Interviewer: The target is a DUF4160 domain-containing protein from Bacteriovoracaceae, with this sequence: MPKLYEYKGLVIFFYSNEHEPIHVHAQYGDTEGKIEIVLLMGQIVGLKYERVTGRKSLNRSKRLQFEKLVKVLADEIVQSWINYFVLHKKIITKKIDLKL

The starting design is a 93-residue minibinder: MKMEFKVFKDSGKRIFAYALVTLDNGKRYVFLFNAVRTRGDRFSLVVQLFKLKDGDEVVPAQPSMVIDNIDRSKIVETAKEIARETIEKILAQ

Folding the sequences together gives this model.
Amino acid sequence: MPKLYEYKGLVIFFYSNEHEPIHVHAQYGDTEGKIEIVLLMGQIVGLKYERVTGRKSLNRSKRLQFEKLVKVLADEIVQSWINYFVLHKKIITKKIDLKL
Amino acid sequence: MKMEFKVFKDSGKRIFAYALVTLDNGKRYVFLFNAVRTRGDRFSLVVQLFKLKDGDEVVPAQPSMVIDNIDRSKIVETAKEIARETIEKILAQ
């Protein structure tokens, strides 16, 4: 499970067996959510939050933090996805200490 | 040119795949293919292109396209054709 970011108890990560278009996951304790990064015409045009089947949903505060993180980091997350799944490069986890 | 094509998921509702294309001059491109069933055995195929630059930099590129009403049995063939044709157009410039 490659971890991309850690932020105040949120862990942002990929599943190594990802089966869907570019998705990134976040967990906080026993809660989890995912965001699809939507591309159109070579641009990121949307972020779609979804619950993860069989997992408790992030509470509202953690969901908002997750959405803000992905919005800021979306280009980097897409790069990480390609590097990991297509180019088989390792992910180096970044600890985020930024105020959102 | 060399092409690596891999299917990540092949289910009744979705096929997700990529093509990694390496040109003779060392330039590399990634195609992502996301095919979703729309009706019966008909699928809609979304194609997204990325250019690989120096280091770990990956940038979205054109063309990006949606092809509708593809038979399930033709999706992989169509995806490979799109990748090949797109690269040939890039090389003709």
């Amino acid at each position: 499970m490659p971890k991309l970011y850690e932020y105040k108890g949120l862990v942002i990560f990929f599943y190594s067996n990802e089966h869907e278009p570019i998705h990134v996951h976040a967990q906080y304790g026993d809660t989890e959510g995912k965001i699809e990064i939507v591309l159109l015409m070579g641009q990121i045009v949307g972020l779609k939050y979804e619950r993860v089947t069989g997992r408790k949903s992030l509470n509202r505060s953690k969901r908002l933090q997750f959405e803000k993180l992905v919005k800021v980091l979306a280009d980097e997350i897409v790069q990480s996805w390609i590097n990991y799944f297509v180019l088989h490069k390792k992910i180096i986890t970044k600890k985020i200490d930024l105020k959102l | 040119m060399k092409m690596e094509f891999k299917v990540f998921k092949d289910s009744g509702k979705r096929i997700f795949a990529y093509a990694l294309v390496t040109l003779d001059n060392g330039k590399r491109y990634v195609f992502l293919f996301n095919a979703v069933r729309t009706r019966g055995d008909r699928f809609s195929l979304v194609v997204q292109l990325f250019k690989l630059k120096d280091g770990d930099e990956v940038v979205p590129a054109q063309p990006s396209m949606v092809i509708d009403n593809i038979d399930r049995s033709k999706i992989v063939e169509t995806a490979k054709e799109i990748a090949r044709e797109t690269i040939e157009k890039i090389l003709a410039q």

How does it sit?

Designer: Every structure here, and every gain, loss or tie, is computed rather than measured. The binder lays its strands against a target helix, with Tyr18, Leu20, Val30, Leu32, Phe50 and Leu52 covering a hydrophobic patch around target Trp81, Ile82, Val86 and Leu87. On one side, binder Lys9 and Phe16 meet the target loop from His19 to Pro21. On the other, binder Gln48, Pro60, Gln62 and Ser64 meet the target stretch from Leu39 to Gly42. This is the working design until a candidate beats it, and only then are swaps carried forward.

Interviewer: Take lysine in place of binder Phe16, which rests on target His19, Glu20, Pro21 and Trp81. Is it correct that this outperforms the working design?

Designer: No, it is predicted to underperform badly. Lysine forms a salt bridge with target Glu36 and a hydrogen bond to Pro21's backbone, but leaves His19, Glu20 and Trp81. Those polar links probably cannot replace the ring's broad packing.

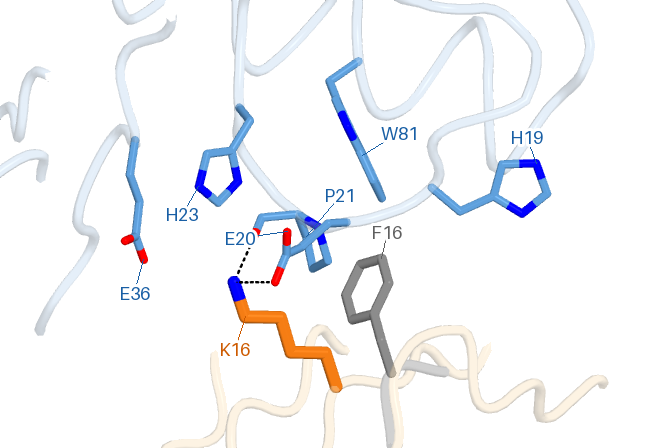
Lysine (orange) in place of binder Phe16 (gray), with target residues including Pro21, Glu36 and Trp81 in blue. Here and below, any dashes link polar atoms that lie close in one sampled model; the discussion ignores those that don't recur across predictions.

Interviewer: This candidate has lysine in place of Arg14, valine in place of Phe16 and leucine in place of Val58. Arg14 grazes target Glu20 and Pro21, while binder Val58 meets target Gln79 and Ile82. My budget covers only improvements. Does it qualify?

Designer: It doesn't; predicted binding goes down. Leu58 adds target Val78, but binder Lys14 has no stable partner and Val16 reaches only target Pro21. Losing the ring may matter again, though the swaps aren't separated.

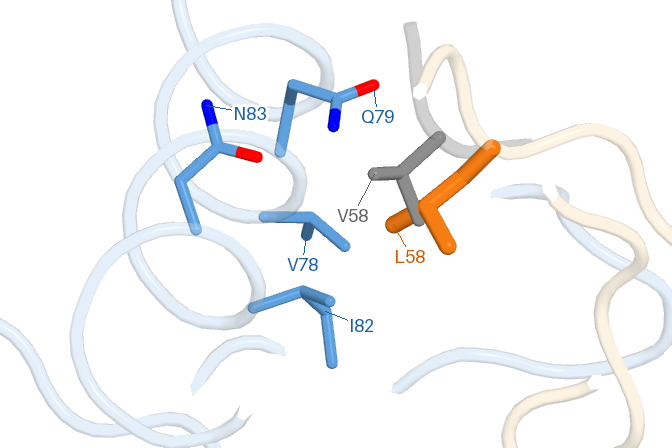
Leucine in place of Val58, with target Val78, Gln79 and Ile82.

Interviewer: Binder Leu32, on the third strand, touches target Ile22, Trp81 and Ile82. With arginine in its place, is binding expected to be weaker?

Designer: Yes, far weaker in the model. Arginine pairs with target Glu20 and touches Leu39, abandoning leucine's partners. A charge seems poorly suited to this hydrophobic spot.

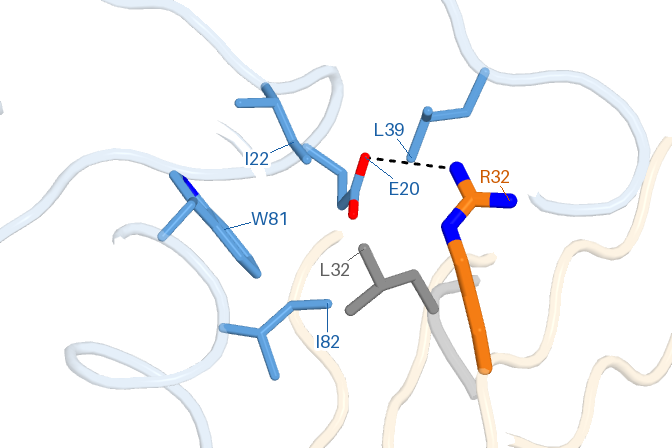
Arginine in place of Leu32, with target Glu20, Ile22, Leu39 and Trp81.

Interviewer: Consider arginine in place of Phe16, threonine in place of Gln48 and leucine in place of Gln62. Gln48 touches target Leu39, and binder Gln62 hydrogen-bonds to target Met41's backbone. Does this hurt?

Designer: Yes, it hurts predicted binding greatly. Arg16 forms salt bridges with target Glu20 and Glu36 but loses Trp81. Binder Thr48 only brushes target Gly42, and the new leucine loses the Met41 bond. Any of these could contribute.

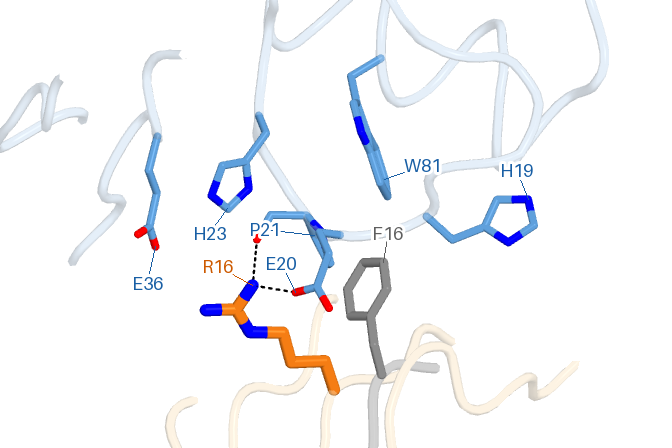
Arginine in place of Phe16, with target Glu20, Pro21, Glu36 and Trp81.

Interviewer: Binder Val46, on the fourth strand, has no lasting contact with the target. With asparagine in its place, does the modelled binder become less sticky?

Designer: No, it is predicted to be stickier, so Asn46 joins the working design. It hydrogen-bonds to target Leu39's backbone, and binder Gln48 picks up target Leu40. The amide likely supplies a polar partner that valine cannot.

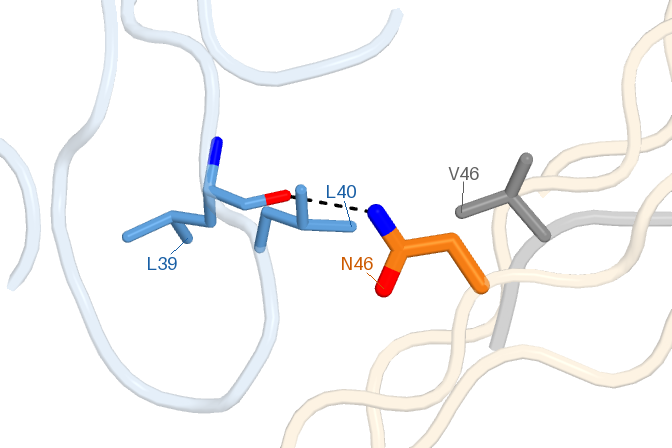
Asparagine in place of Val46, with target Leu39 and Leu40.

Interviewer: Binder Asp56 has a salt bridge with target Lys89 and a backbone hydrogen bond to Asn83. Does leucine in its place outperform the working design?

Designer: No, the prediction is that it underperforms. Leucine only skims target Lys89, both links disappear, and binder Gly55 and Val58 lose their backbone bonds to the target. The charge pair may hold this whole edge in position.

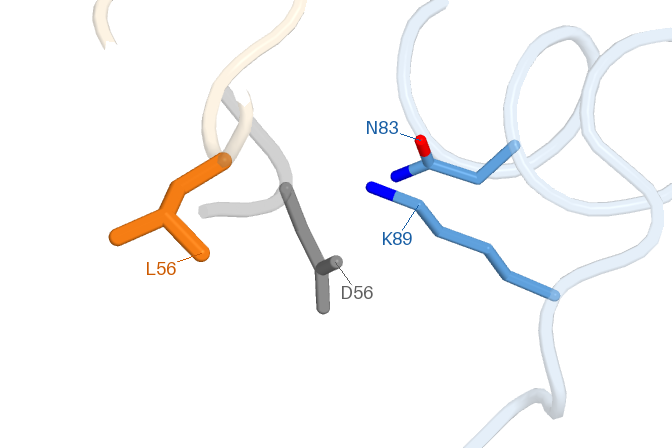
Leucine in place of Asp56, with target Asn83 and Lys89.

Interviewer: What about glycine in place of Gln62, the binder loop residue bonded to target Met41's backbone? Does that qualify as an improvement?

Designer: It doesn't; computed binding falls sharply. That bond goes, and so does the one from binder Asn46 to target Leu39. Glycine removes the side chain and may also loosen the loop.

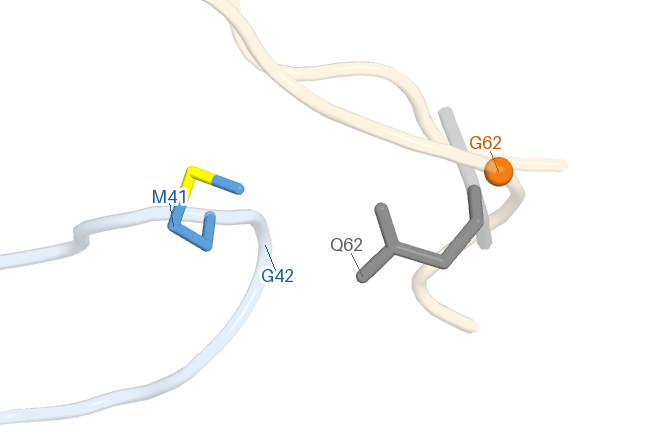
Glycine in place of Gln62, with target Met41 and Gly42.

Interviewer: Now take glycine in place of Lys9, tryptophan in place of Phe16 and glutamine in place of Asp56. Lys9 and Asp56 pair with target Glu20 and Lys89 respectively, while the phenylalanine covers target Glu20, Pro21 and Trp81. Should this bind less well?

Designer: Yes, less well by the prediction. Both salt bridges vanish, and Trp16, despite its size, holds only target Pro21. The lost charges could explain the decline as readily as the larger ring.

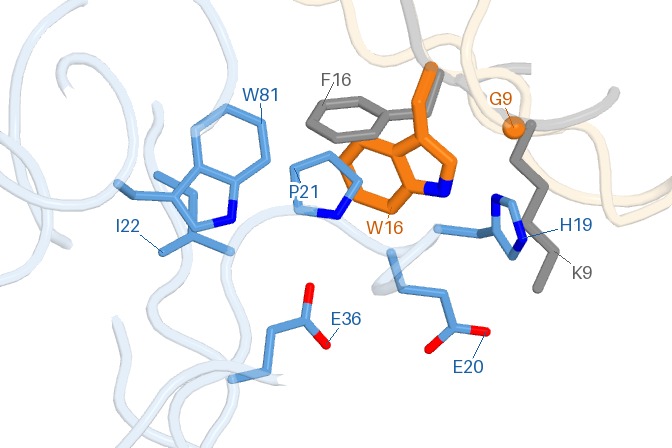
Tryptophan in place of Phe16 and glycine in place of Lys9, with target His19, Glu20, Pro21 and Trp81.

Interviewer: Does serine in place of Asn46, the binder's link to target Leu39's backbone, hurt?

Designer: Yes, it hurts predicted binding. Like the original valine, serine makes no consistent contact. It can form hydrogen bonds, but is probably too short to make this one.

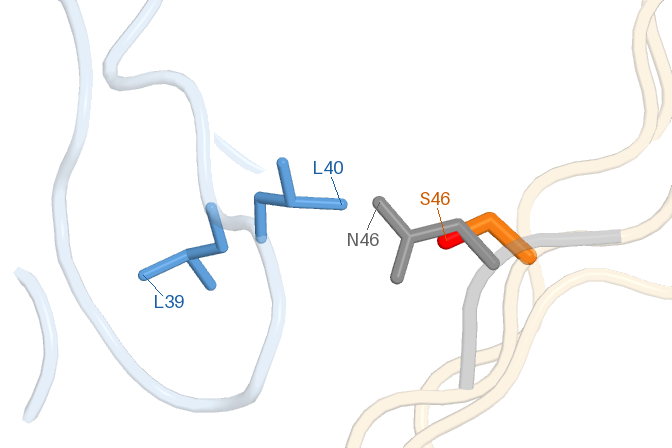
Serine in place of Asn46, with target Leu39 and Leu40.

Interviewer: Binder Arg28 sits near target Lys89, positive beside positive. With tyrosine in its place, is the modelled binder less sticky?

Designer: Yes, it is expected to be less sticky. Tyrosine reaches target Leu87, but binder Leu52 loses that same partner, and binder Gly55 loses its backbone bond to target Lys89. The ring may displace useful contacts even as it removes repulsion.

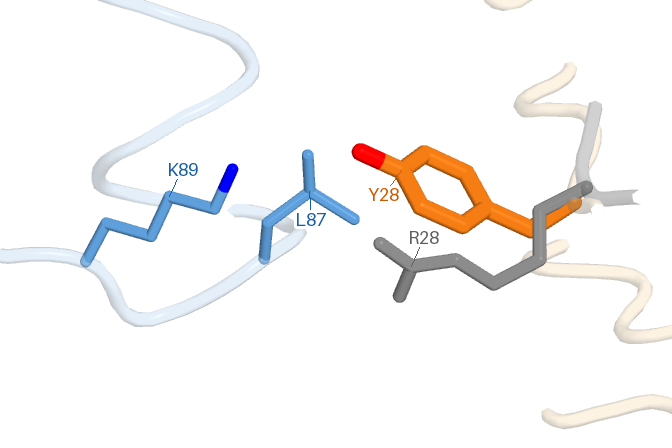
Tyrosine in place of Arg28, with target Leu87 and Lys89.

Interviewer: This candidate has phenylalanine in place of Tyr18, threonine in place of Val30 and isoleucine in place of Glu57. The tyrosine touches target Val86, the valine touches Ile82 and Val86, and the glutamate grazes Gln79. Does it outperform the working design?

Designer: No, it is predicted to fall far short. Phe18 and Ile57 keep their predecessors' contacts, while Thr30 loses target Ile82. A hydroxyl in the hydrophobic patch is a plausible cause, but isn't isolated.

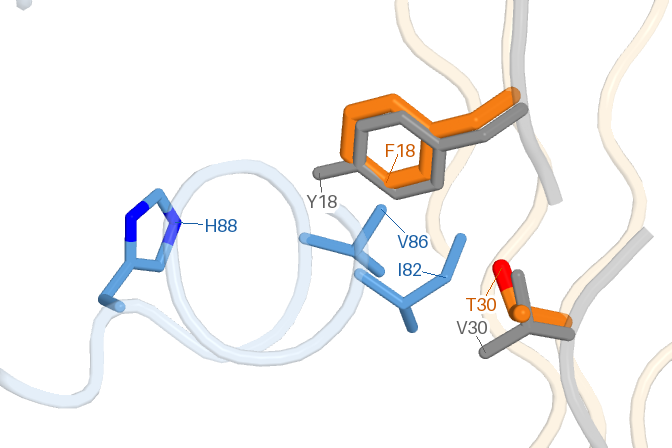
Threonine in place of Val30 and phenylalanine in place of Tyr18, with target Ile82 and Val86.

Interviewer: Consider alanine in place of Phe50, tyrosine in place of Glu57 and aspartate in place of Met65. Phe50 lies against target Val78 and Ile82, and the others brush target Gln79 and Met41 respectively. Does this earn a place in my budget?

Designer: It doesn't; predicted binding drops steeply. The binder's placement is too uncertain for new contacts to be described. Removing a large ring from the patch could be responsible, but that is conjecture.

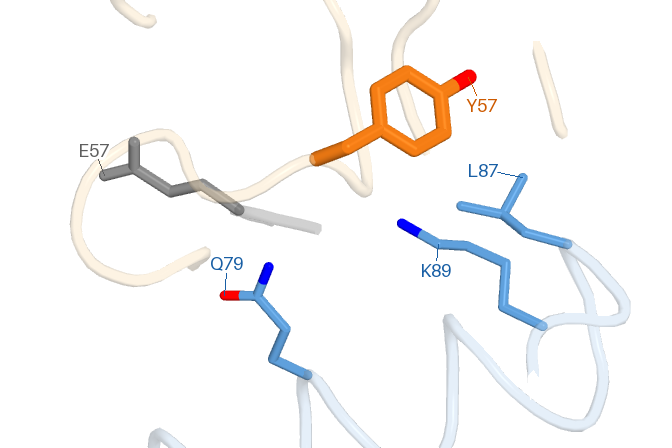
Tyrosine in place of Glu57, with target Gln79, Leu87 and Lys89.

Interviewer: Take phenylalanine in place of Leu32, arginine in place of Asn46 and tyrosine in place of Leu52. In that order, the old residues meet target Ile22 and Trp81, Leu39's backbone, and Leu87. Is binding expected to be weaker?

Designer: Yes, the model makes it much weaker. Yet each new residue keeps those partners, and Phe32 adds target Ile82. The contacts don't clearly explain this result, though the added bulk may strain the fit.

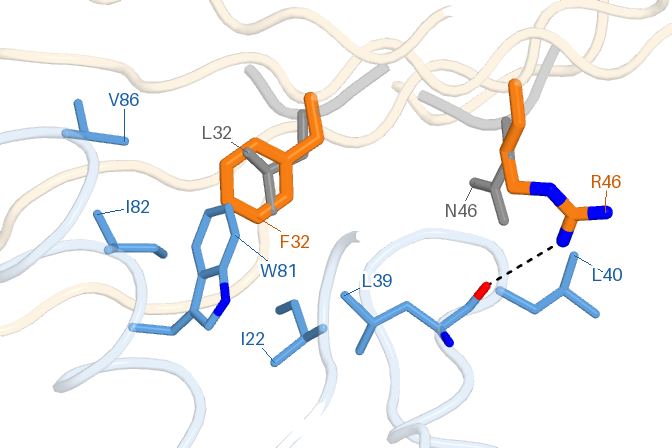
Phenylalanine in place of Leu32 and arginine in place of Asn46, with target Ile22, Leu39, Trp81 and Ile82.

Interviewer: Here we have isoleucine in place of Gln48, valine in place of Phe50 and threonine in place of Val66. The glutamine touches target Leu39 and Leu40 and bonds to Gly42's backbone, the phenylalanine covers Val78 and Ile82, and the old valine skims Leu40 and Met41. Do these swaps hurt?

Designer: Yes, predicted binding suffers heavily. Ile48 loses the hydrogen bond, Val50 keeps only target Ile82, and Thr66 just grazes target Met41. The whole binder shifts, perhaps because a polar anchor and hydrophobic support weaken together.

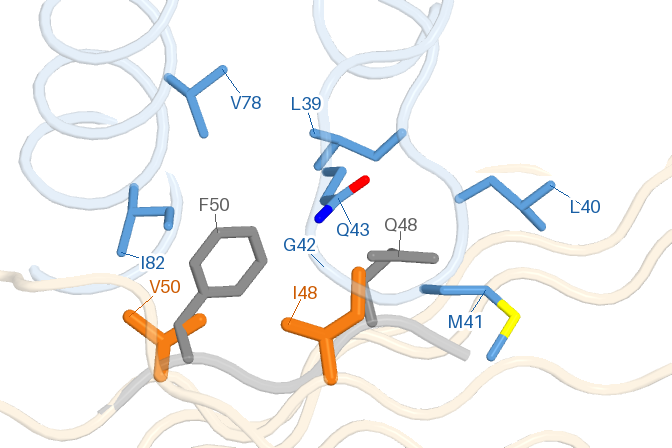
Isoleucine in place of Gln48 and valine in place of Phe50, with target Leu39, Gly42, Val78 and Ile82.

Interviewer: Now take aspartate in place of Asn34, asparagine in place of Gln48 and alanine in place of Val58. Asn34 touches target Pro21, the glutamine meets Leu39, Leu40 and Gly42, and the valine meets Gln79 and Ile82. Does the modelled binder become less sticky?

Designer: No, it is predicted to be stickier, and all three swaps enter the working design. Asn48 bonds to the backbones of both target Met41 and Gly42, which may drive the gain, although no candidate isolates it. Binder Ala58 sheds packing but keeps its backbone bond to target Gln79. Binder Asp34 sits near the like charge of target Glu36, which is no obvious help.

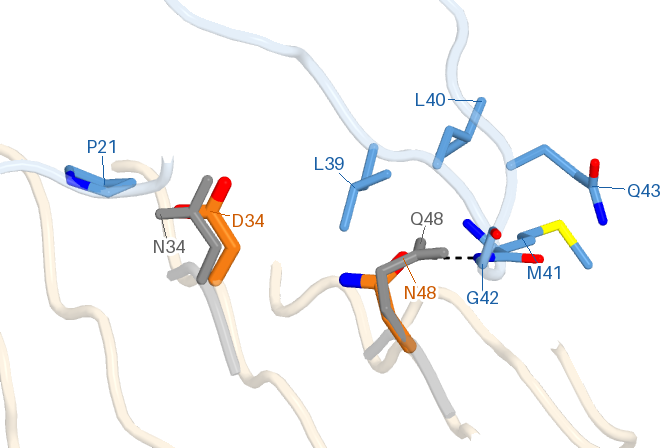
Asparagine in place of Gln48 and aspartate in place of Asn34, with target Pro21, Leu39, Met41 and Gly42.

Interviewer: This candidate has serine in place of Gly12 and glutamate in place of both Asp24 and Asp54. None of those binder residues stays in contact with the target. Is it correct that it outperforms the working design?

Designer: No, predicted performance is about on par, so the working design stands. The replacements don't engage the target either, which probably explains the tie.

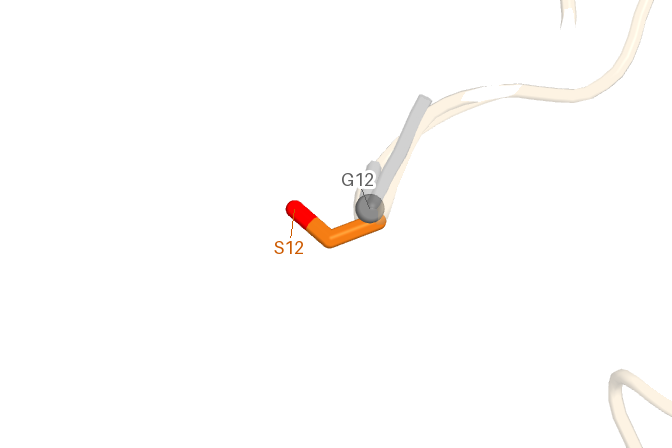
Serine in place of Gly12, with no target residue near enough to draw.

Interviewer: Binder Leu32 now makes only light contact with target Ile22, Leu39 and Trp81. Does proline in its place qualify as an improvement?

Designer: It doesn't; computed binding goes down. Proline loses even those contacts, and binder Glu4 loses a hydrogen bond to target His88. Lacking a backbone amide hydrogen, proline may distort the strand.

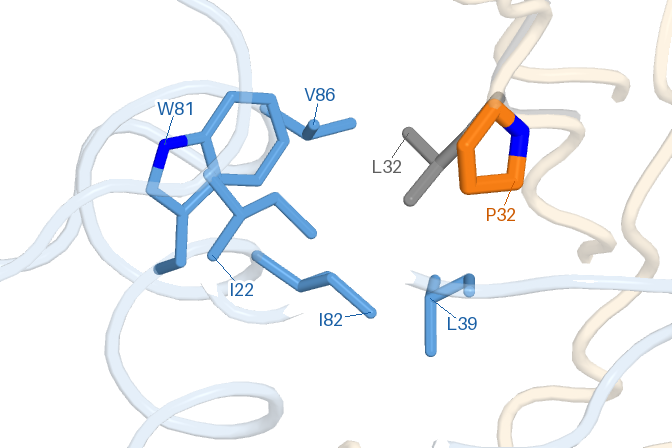
Proline in place of Leu32, with target Ile22, Leu39 and Trp81.

Interviewer: Which design comes out best overall?

Designer: The one with aspartate in place of Asn34, asparagine in place of both Val46 and Gln48, and alanine in place of Val58. It is predicted to bind far better than the start, with a confidently modelled interface. Its sequence is: MKMEFKVFKDSGKRIFAYALVTLDNGKRYVFLFDAVRTRGDRFSLNVNLFKLKDGDEAVPAQPSMVIDNIDRSKIVETAKEIARETIEKILAQ

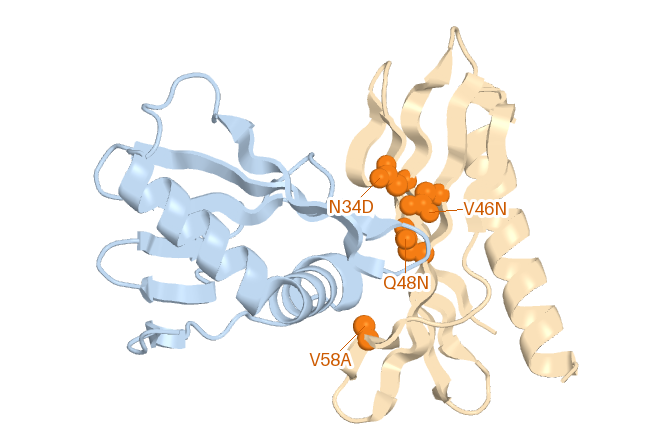
The final complex, with the target pale blue, the binder pale orange and side chains that differ from the start as orange spheres.

Interviewer: What does this target want from a binder?

Designer: The predictions favor a hydrophobic center with polar anchors around it. In the center, they favor binder Phe8 and Phe16 against target Trp81, binder Phe50 against target Ile82, and binder Tyr18, Leu20, Val30 and Leu52 over target Val86 and Leu87, with leucine retained at binder position 32.

At the edges, they favor asparagines at binder positions 46 and 48, bonding to the target backbone from Leu39 to Gly42, and glutamine retained at binder position 62. They also favor opposite charges, with binder Lys9 facing target Glu20 and binder Asp56 facing target Lys89.

On the binder, the predictions argue against positive charges at 16 or 32, even when salt bridges result, and against proline at 32, tyrosine at 28, serine at 46, leucine at 56 and glycine at 62. Shrinking Phe50 or making Val30 polar also looks unfavorable, though that evidence comes only from combined swaps.